# Fitting a minibinder to a MarR family regulator

How do you grip a surface that changes its chemistry every few residues? Our target, a MarR family transcriptional regulator from Pseudomonadota, presents arginines, acidic side chains and greasy leucines close together. A side chain that suits one neighbor may offend the next.

Here is the target: MDERLSRKPMPPMAGRPPPADFYEPTSYNPSDSVGYLMRRIMSLVALAVERELESTGLTHAQWIPLFKLAVHPGGATVAELARLCELDAGAMTRLLDRLEAKGLCQRERSSEDRRVVRLALTPQGKAVAEQIPVALSRVQNAYLAGFSREEWLLLKSFLARILDNAQQGCAGKKNP

And here is our starting binder, 76 residues long: MSEEAKELIEILEEFKKLAEEELEANGGDDEEAEDAADVFESWINRAKNGDFSERLIINAFNFMFWFLELLEERRQ

Predicted starting complex, target first:
Amino acid sequence: MDERLSRKPMPPMAGRPPPADFYEPTSYNPSDSVGYLMRRIMSLVALAVERELESTGLTHAQWIPLFKLAVHPGGATVAELARLCELDAGAMTRLLDRLEAKGLCQRERSSEDRRVVRLALTPQGKAVAEQIPVALSRVQNAYLAGFSREEWLLLKSFLARILDNAQQGCAGKKNP
Amino acid sequence: MSEEAKELIEILEEFKKLAEEELEANGGDDEEAEDAADVFESWINRAKNGDFSERLIINAFNFMFWFLELLEERRQ
């Protein structure tokens, strides 16, 4: 018996709904699954945001740390940005060097502790970063064309319920 | 090293190679491909050191899918 397969799923606990039965192995169609649709939407949104930001000269990897800096008062260290972007310090340094070369951010010593170096947006970097929420809003509004406000709110509520179910059922991390 | 880590590293190495090939195909003047290669290498190094989180794995797969869509769009 394979050790990975020795564990059996727990039955639904009191206060939780039982699993749905919408997907059946004999008729499973990957292109119509909710999971497939969400993945495709995420990928296409990312490309559309990149296209909306094309005039800024930002790459996909570059706009994320720039946006993190814009919403992080007082700037951030390389280590803080690397953690926020899930990158190692070396990769983050190279991305930040490219942003600095574009004049969008700069390194500044803390007035409170001169040993601390923080990345901060330049005035040009702030102006570019302000385009990011515009691009994000424009892309998502385009993909929601034809939806009513009520449908949009309901869709968000459905996605929140799916997220909650997924977090409770996530394998590999549970309290005993 | 876990089997899951080995599989993740293998996939990330292929994507890094794709990014490097794209950079070379554009004469070394492709900042998207250059940044992508750096990002994939970062995640390879973290995976080799056993430094995963669920959030990192999700971000890595989302980035890989974005990169595939980018390459597909460029071929059209």
């Amino acid at each position: 018996m394979d050790e990975r397969l020795s564990r059996k799923p727990m039955p639904p606990m009191a206060g939780r709904p039982p699993p749905a039965d919408f997907y059946e192995p004999t008729s499973y169609n990957p292109s119509d699954s909710v999971g497939y649709l969400m993945r495709r939407i995420m990928s296409l949104v990312a490309l559309a945001v990149e296209r909306e930001l094309e005039s800024t000269g930002l790459t996909h990897a570059q706009w994320i740390p720039l946006f993190k800096l814009a919403v992080h008062p007082g700037g951030a260290t390389v280590a803080e940005l690397a953690r926020l972007c899930e990158l190692d310090a070396g990769a983050m340094t190279r991305l930040l060097d490219r942003l600095e070369a574009k004049g969008l951010c700069q390194r500044e010593r803390s007035s409170e502790d001169r040993r601390v170096v923080r990345l901060a947006l330049t005035p040009q970097g702030k102006a570019v970063a302000e385009q990011i929420p515009v691009a994000l809003s424009r892309v998502q509004n385009a993909y929601l064309a034809g939806f009513s406000r009520e449908e949009w709110l309901l869709l968000k509520s459905f996605l929140a319920r799916i997220l909650d179910n997924a977090q409770q059922g996530c394998a590999g991390k549970k309290n005993p | 090293m876990s089997e899951e880590a080995k599989e993740l590293i293998e996939i990330l190495e292929e994507f890094k190679k794709l990014a490097e090939e794209e950079l070379e195909a554009n004469g070394g003047d492709d900042e998207e491909a250059e940044d992508a290669a750096d990002v994939f290498e970062s995640w390879i190094n973290r995976a080799k050191n056993g430094d995963f989180s669920e959030r990192l794995i999700i971000n890595a797969f989302n980035f890989m899918f974005w990169f595939l869509e980018l390459l597909e769009e460029r071929r059209q």

The binder meets the target with its second and third helices. All the structures and binding changes we discuss are computed, with none measured in the lab. Each round mutates the current lead, which at first is the starting binder.

## Round 1: E31R and E34K

Judged against the current lead, this variant's predicted hold is far looser. On helix 2, E31 forms a salt bridge with the target's K102 and a hydrogen bond to Q62, while E34 pairs with R98. The variant yields no reliable bound structure. Charge repulsion is a plausible cause, though we cannot separate the mutations.

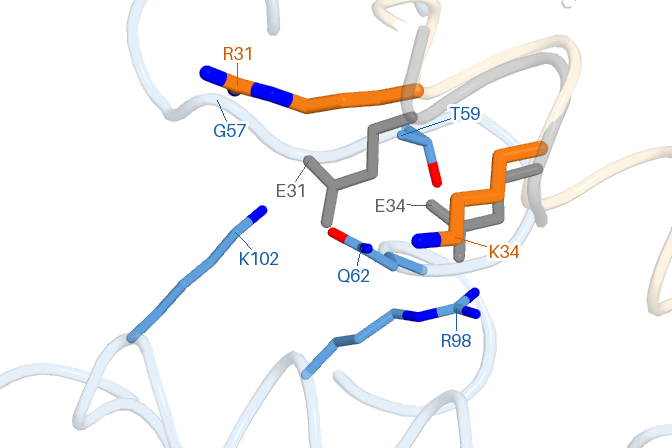
E31R and E34K near the target's Q62, R98 and K102, with old side chains gray, new ones orange and target residues blue. Here and below, any dashes link polar atoms that lie close in one sampled model; the text goes by what most predictions agree on, which may be fewer bonds.

## Round 2: F63Y

With F63Y, binding is likely to be poorer. Either ring rests against the target's H60 from helix 3, but the binder's W66 now loses touch with the target's A46. Perhaps the added hydroxyl disturbs the neighboring fit.

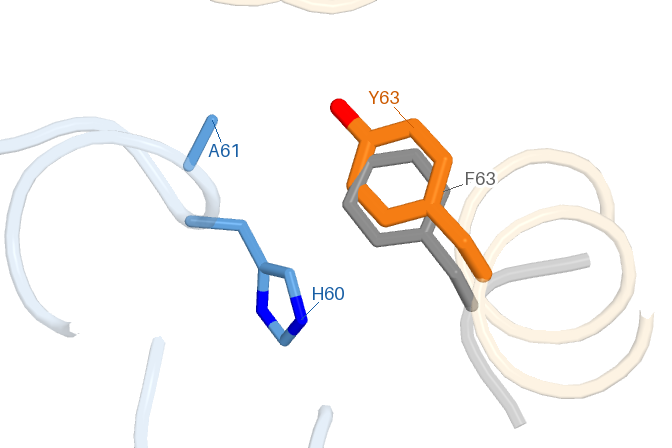
F63Y beside the target's H60 and A61.

## Round 3: D38R

D38R is predicted to weaken binding. The helix 2 aspartate bridges to the target's R94 and R98, whereas arginine sets a positive charge beside R94. The binder's E31 picks up R98 and its S42 gains a hydrogen bond to D88, apparently too little compensation.

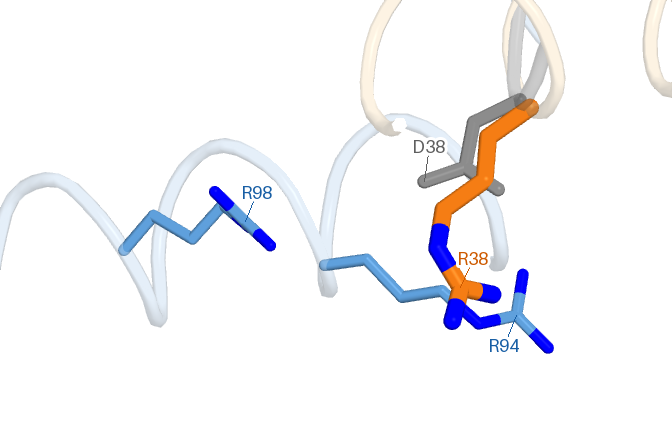
D38R with the target's R94 and R98.

## Round 4: R46Q

The short version for R46Q: likely better binding. Glutamine, on helix 2, keeps arginine's hydrogen bond to the backbone of the target's E86 and also settles against L87. A shorter, neutral side chain may suit this loop better. We carry it forward.

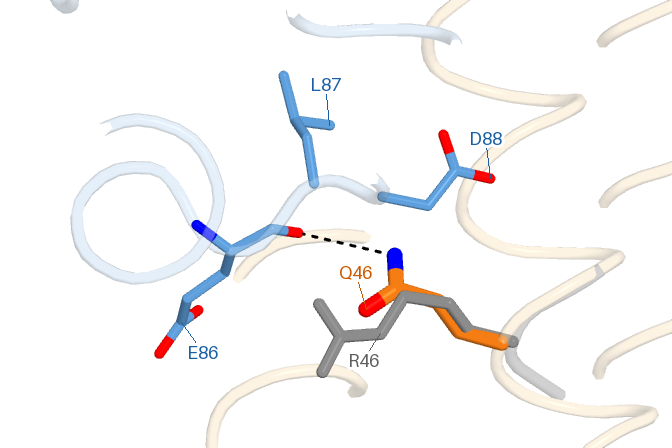
R46Q at the target's E86, L87 and D88.

## Round 5: L56R

L56R sends predicted affinity down. The helix 3 leucine only grazes the target's E86. Arginine makes fuller contact, but no salt bridge appears, and the binder's Q46 slips off L87. A nearby opposite charge does not guarantee a pairing.

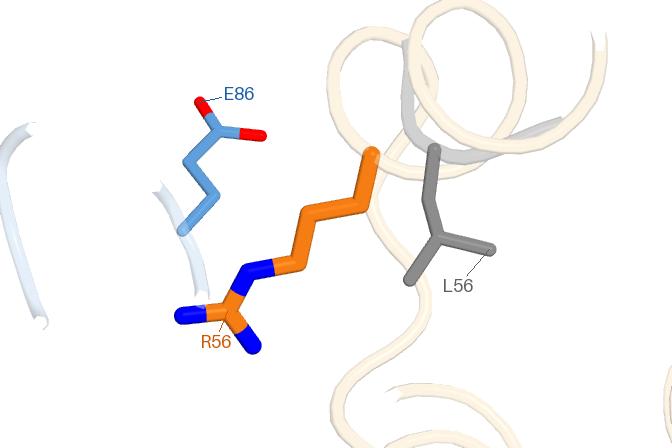
L56R next to the target's E86.

## Round 6: D35I

In modelled binding, D35I falls far short of the current lead. This helix 2 aspartate hydrogen-bonds to the target's T59 and Q62, pairs with R98, and touches A61 and L95. Isoleucine still lies against T59, Q62 and R98 but cannot make those polar bonds. The binder's E31 trades Q62 for R98, and its D38 loses R98. D35 seems to organize a whole network.

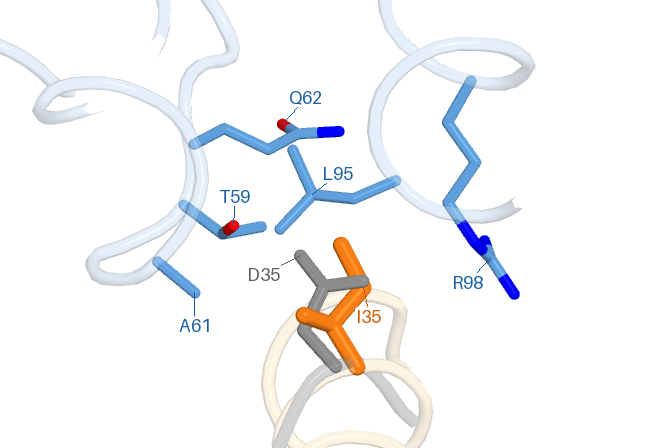
D35I among the target's T59, A61, Q62, L95 and R98.

## Round 7: D35Y, F63H and L70R

Against the current lead, this trio's computed grip is much looser. It replaces D35 with a bulky ring, makes the ring facing the target's H60 more polar, and puts a charge where L70 meets the target's L47. No dependable complex emerges. Losing D35 might suffice, given round 6, but the blame could be shared.

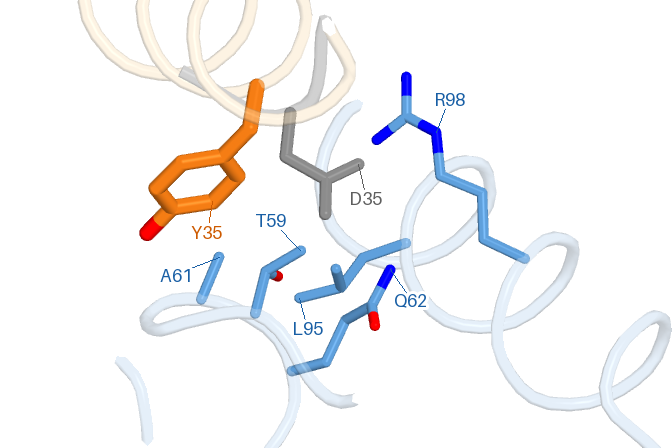
D35Y with the target's T59, A61, Q62, L95 and R98.

## Round 8: W43Y and F61T

Make these mutations, and binding is expected to improve. On helix 2, tyrosine keeps tryptophan's contact with the target's L87 but drops its hydrogen bond to the E86 backbone. Position 61, on helix 3, has no consistent target contact either way. Elsewhere, the binder's N45 gains a hydrogen bond to D88, W66 leans on E50, and Q46 leaves L87. We cannot assign the credit, and both mutations stay.

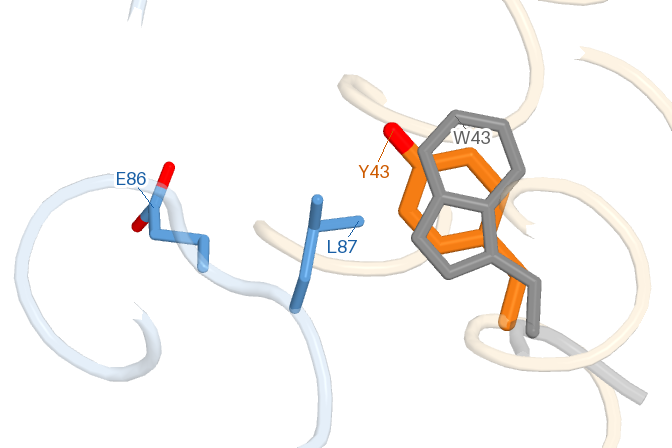
W43Y beside the target's E86 and L87.

## Round 9: E32K and E72K

This pair is predicted to leave binding about unchanged. On helix 2, K32 turns a like-charge encounter with the target's E50 into a salt bridge, while giving up a hydrogen bond to the H60 backbone. On helix 3, previously unengaged position 72 now brings a positive charge near the target's R40. The effects may cancel, and we keep neither mutation.

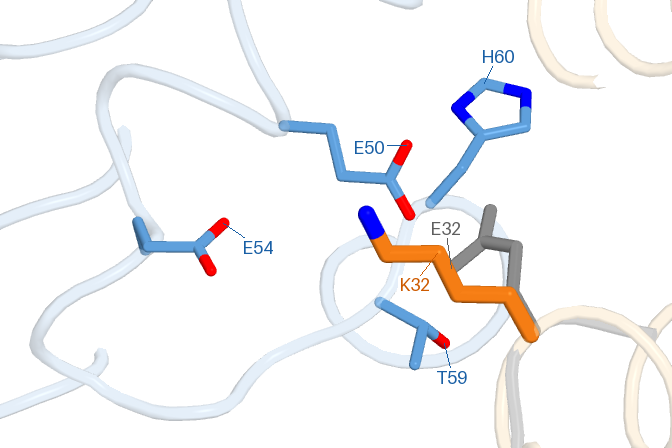
E32K near the target's E50, E54, T59 and H60.

## Round 10: N45D

For N45D, the forecast is worse binding. The helix 2 asparagine hydrogen-bonds to the target's D88, whereas aspartate sets acid against acid, probably repelling it. The binder's W66 also loses its contacts with E50.

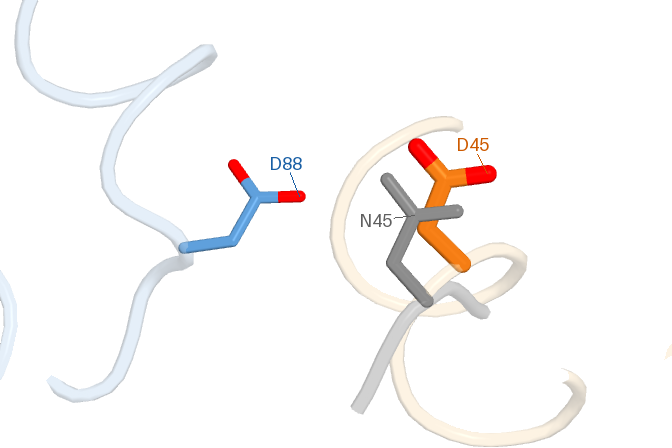
N45D facing the target's D88.

## Round 11: W66Y

W66Y leaves predicted affinity essentially flat. On helix 3, tyrosine covers the target's A46, L47 and H60 as tryptophan does, but loses the packing and hydrogen bond with E50. The binder's E32 now touches E50 and its E73 touches L47. The smaller ring seems adequate here, but W66 stays.

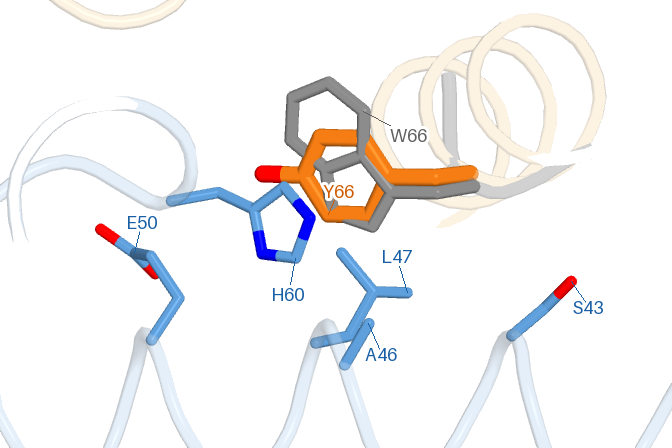
W66Y against the target's S43, A46, L47, E50 and H60.

## Round 12: D38Q and W66Y

This combination underperforms the current lead in predicted binding. Y66 behaves as it just did, while Q38 touches the target's R94 but bridges to neither R94 nor R98. Since W66Y alone makes little difference, suspicion falls on D38Q. Together with round 3, this suggests that the negative charge matters.

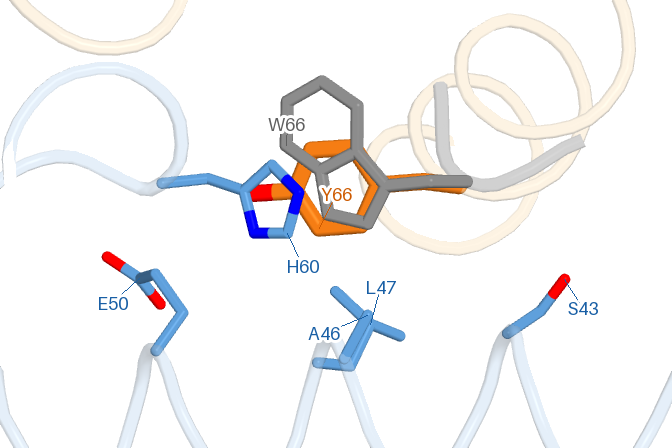
W66Y with the target's S43, A46, L47, E50 and H60.

## Round 13: E32K, N59A and F65D

Compared with the current lead, this variant's modelled hold is firmer. K32 now forms salt bridges with the target's E50 and E54. On helix 3, A59 exchanges a hydrogen bond to E86 for simple packing, and D65 pairs with R39, which phenylalanine merely leaned on. The binder's F63 also reaches A61 and E73 reaches L47, though N45 loses its bond to D88. Better charge matching is a reasonable explanation, but no mutation is isolated. All three go forward.

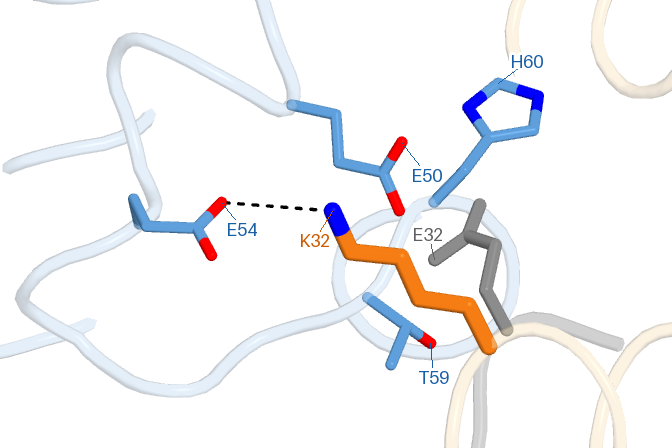
E32K with the target's E50, E54, T59 and H60.

## Round 14: K32A, Y43L and E73N

With these mutations, binding is likely to be far poorer. A32 retains only the target's T59, abandoning E50 and E54. L43 no longer holds L87, and N73, on helix 3, loses the salt bridge to R51. The binder's L70 also comes away from L47. Any of these losses could contribute.

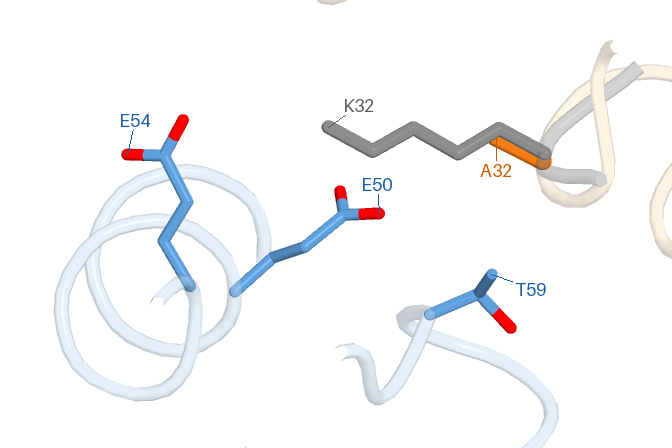
K32A near the target's E50, E54 and T59.

## Round 15: W66Y

On the current lead, W66Y is predicted to strengthen binding. Tyrosine now matches tryptophan's contacts with the target's A46, L47, H60 and E50, including the hydrogen bond missing in round 11. Matching contacts do not explain a gain, but the round 13 mutations may have changed how the ring sits. We adopt Y66.

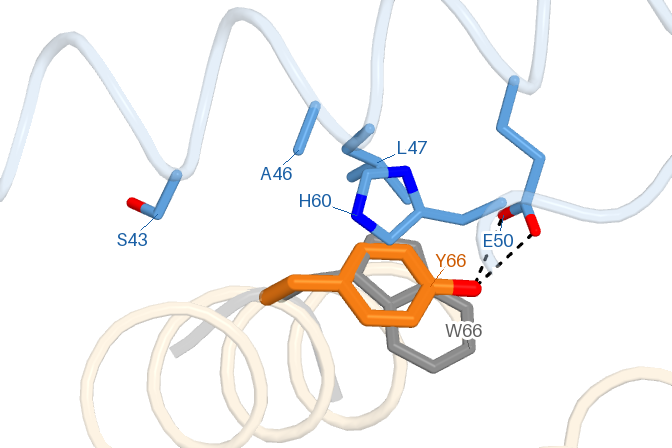
W66Y amid the target's S43, A46, L47, E50 and H60.

## Round 16: E73Y

The verdict on E73Y: likely no real change. Tyrosine keeps contact with the target's L47 and replaces the R51 salt bridge with packing and a hydrogen bond. That looks like an even trade, and E73 remains.

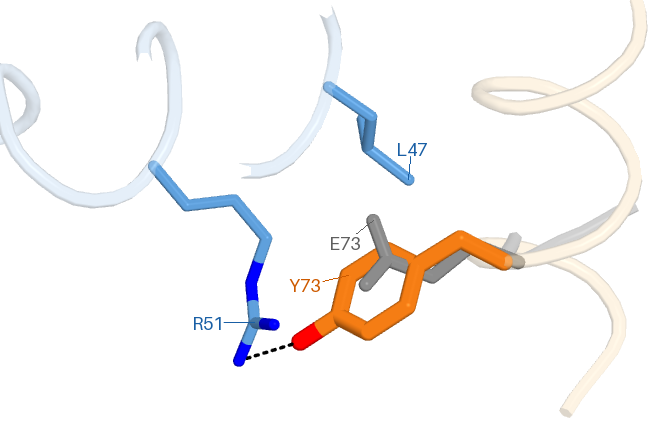
E73Y alongside the target's L47 and R51.

## What this target wants

Our best design comes from round 15 and carries E32K, W43Y, R46Q, N59A, F61T, F65D and W66Y. It is predicted to bind far better than the start, with a confidently modelled interface.

Here is its sequence: MSEEAKELIEILEEFKKLAEEELEANGGDDEKAEDAADVFESYINQAKNGDFSERLIIAATNFMDYFLELLEERRQ

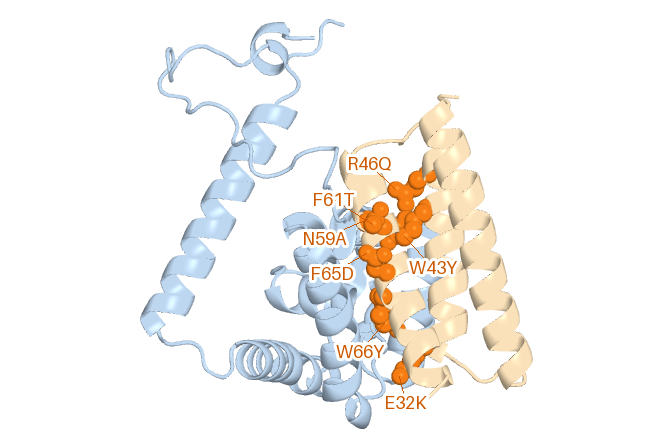
The final complex, with the target pale blue, the binder pale orange and the side chains that differ from the start as orange spheres.

The predictions favor an acidic stretch on binder helix 2, with E31, E34, D35 and D38 facing the target's R94, R98 and K102. The evidence is clearest for D35 and D38. They also favor a design with K32 opposite E50 and E54, and D65, E69 and E73 opposite R39, R40 and R51, though tyrosine serves comparably at 73.

Along the target's E86 to D88 loop, the favored design offers an aromatic Y43 and neutral hydrogen-bonding residues, N45 and Q46. On helix 3, F63, Y66 and L70 cover the patch around the target's A46, L47 and H60, with tyrosine's advantage at 66 depending on the surrounding sequence.

Finally, the predictions argue against stripping charge from the helix 2 acids, placing an acid at 45, adding a hydroxyl at 63 or putting arginine at 56.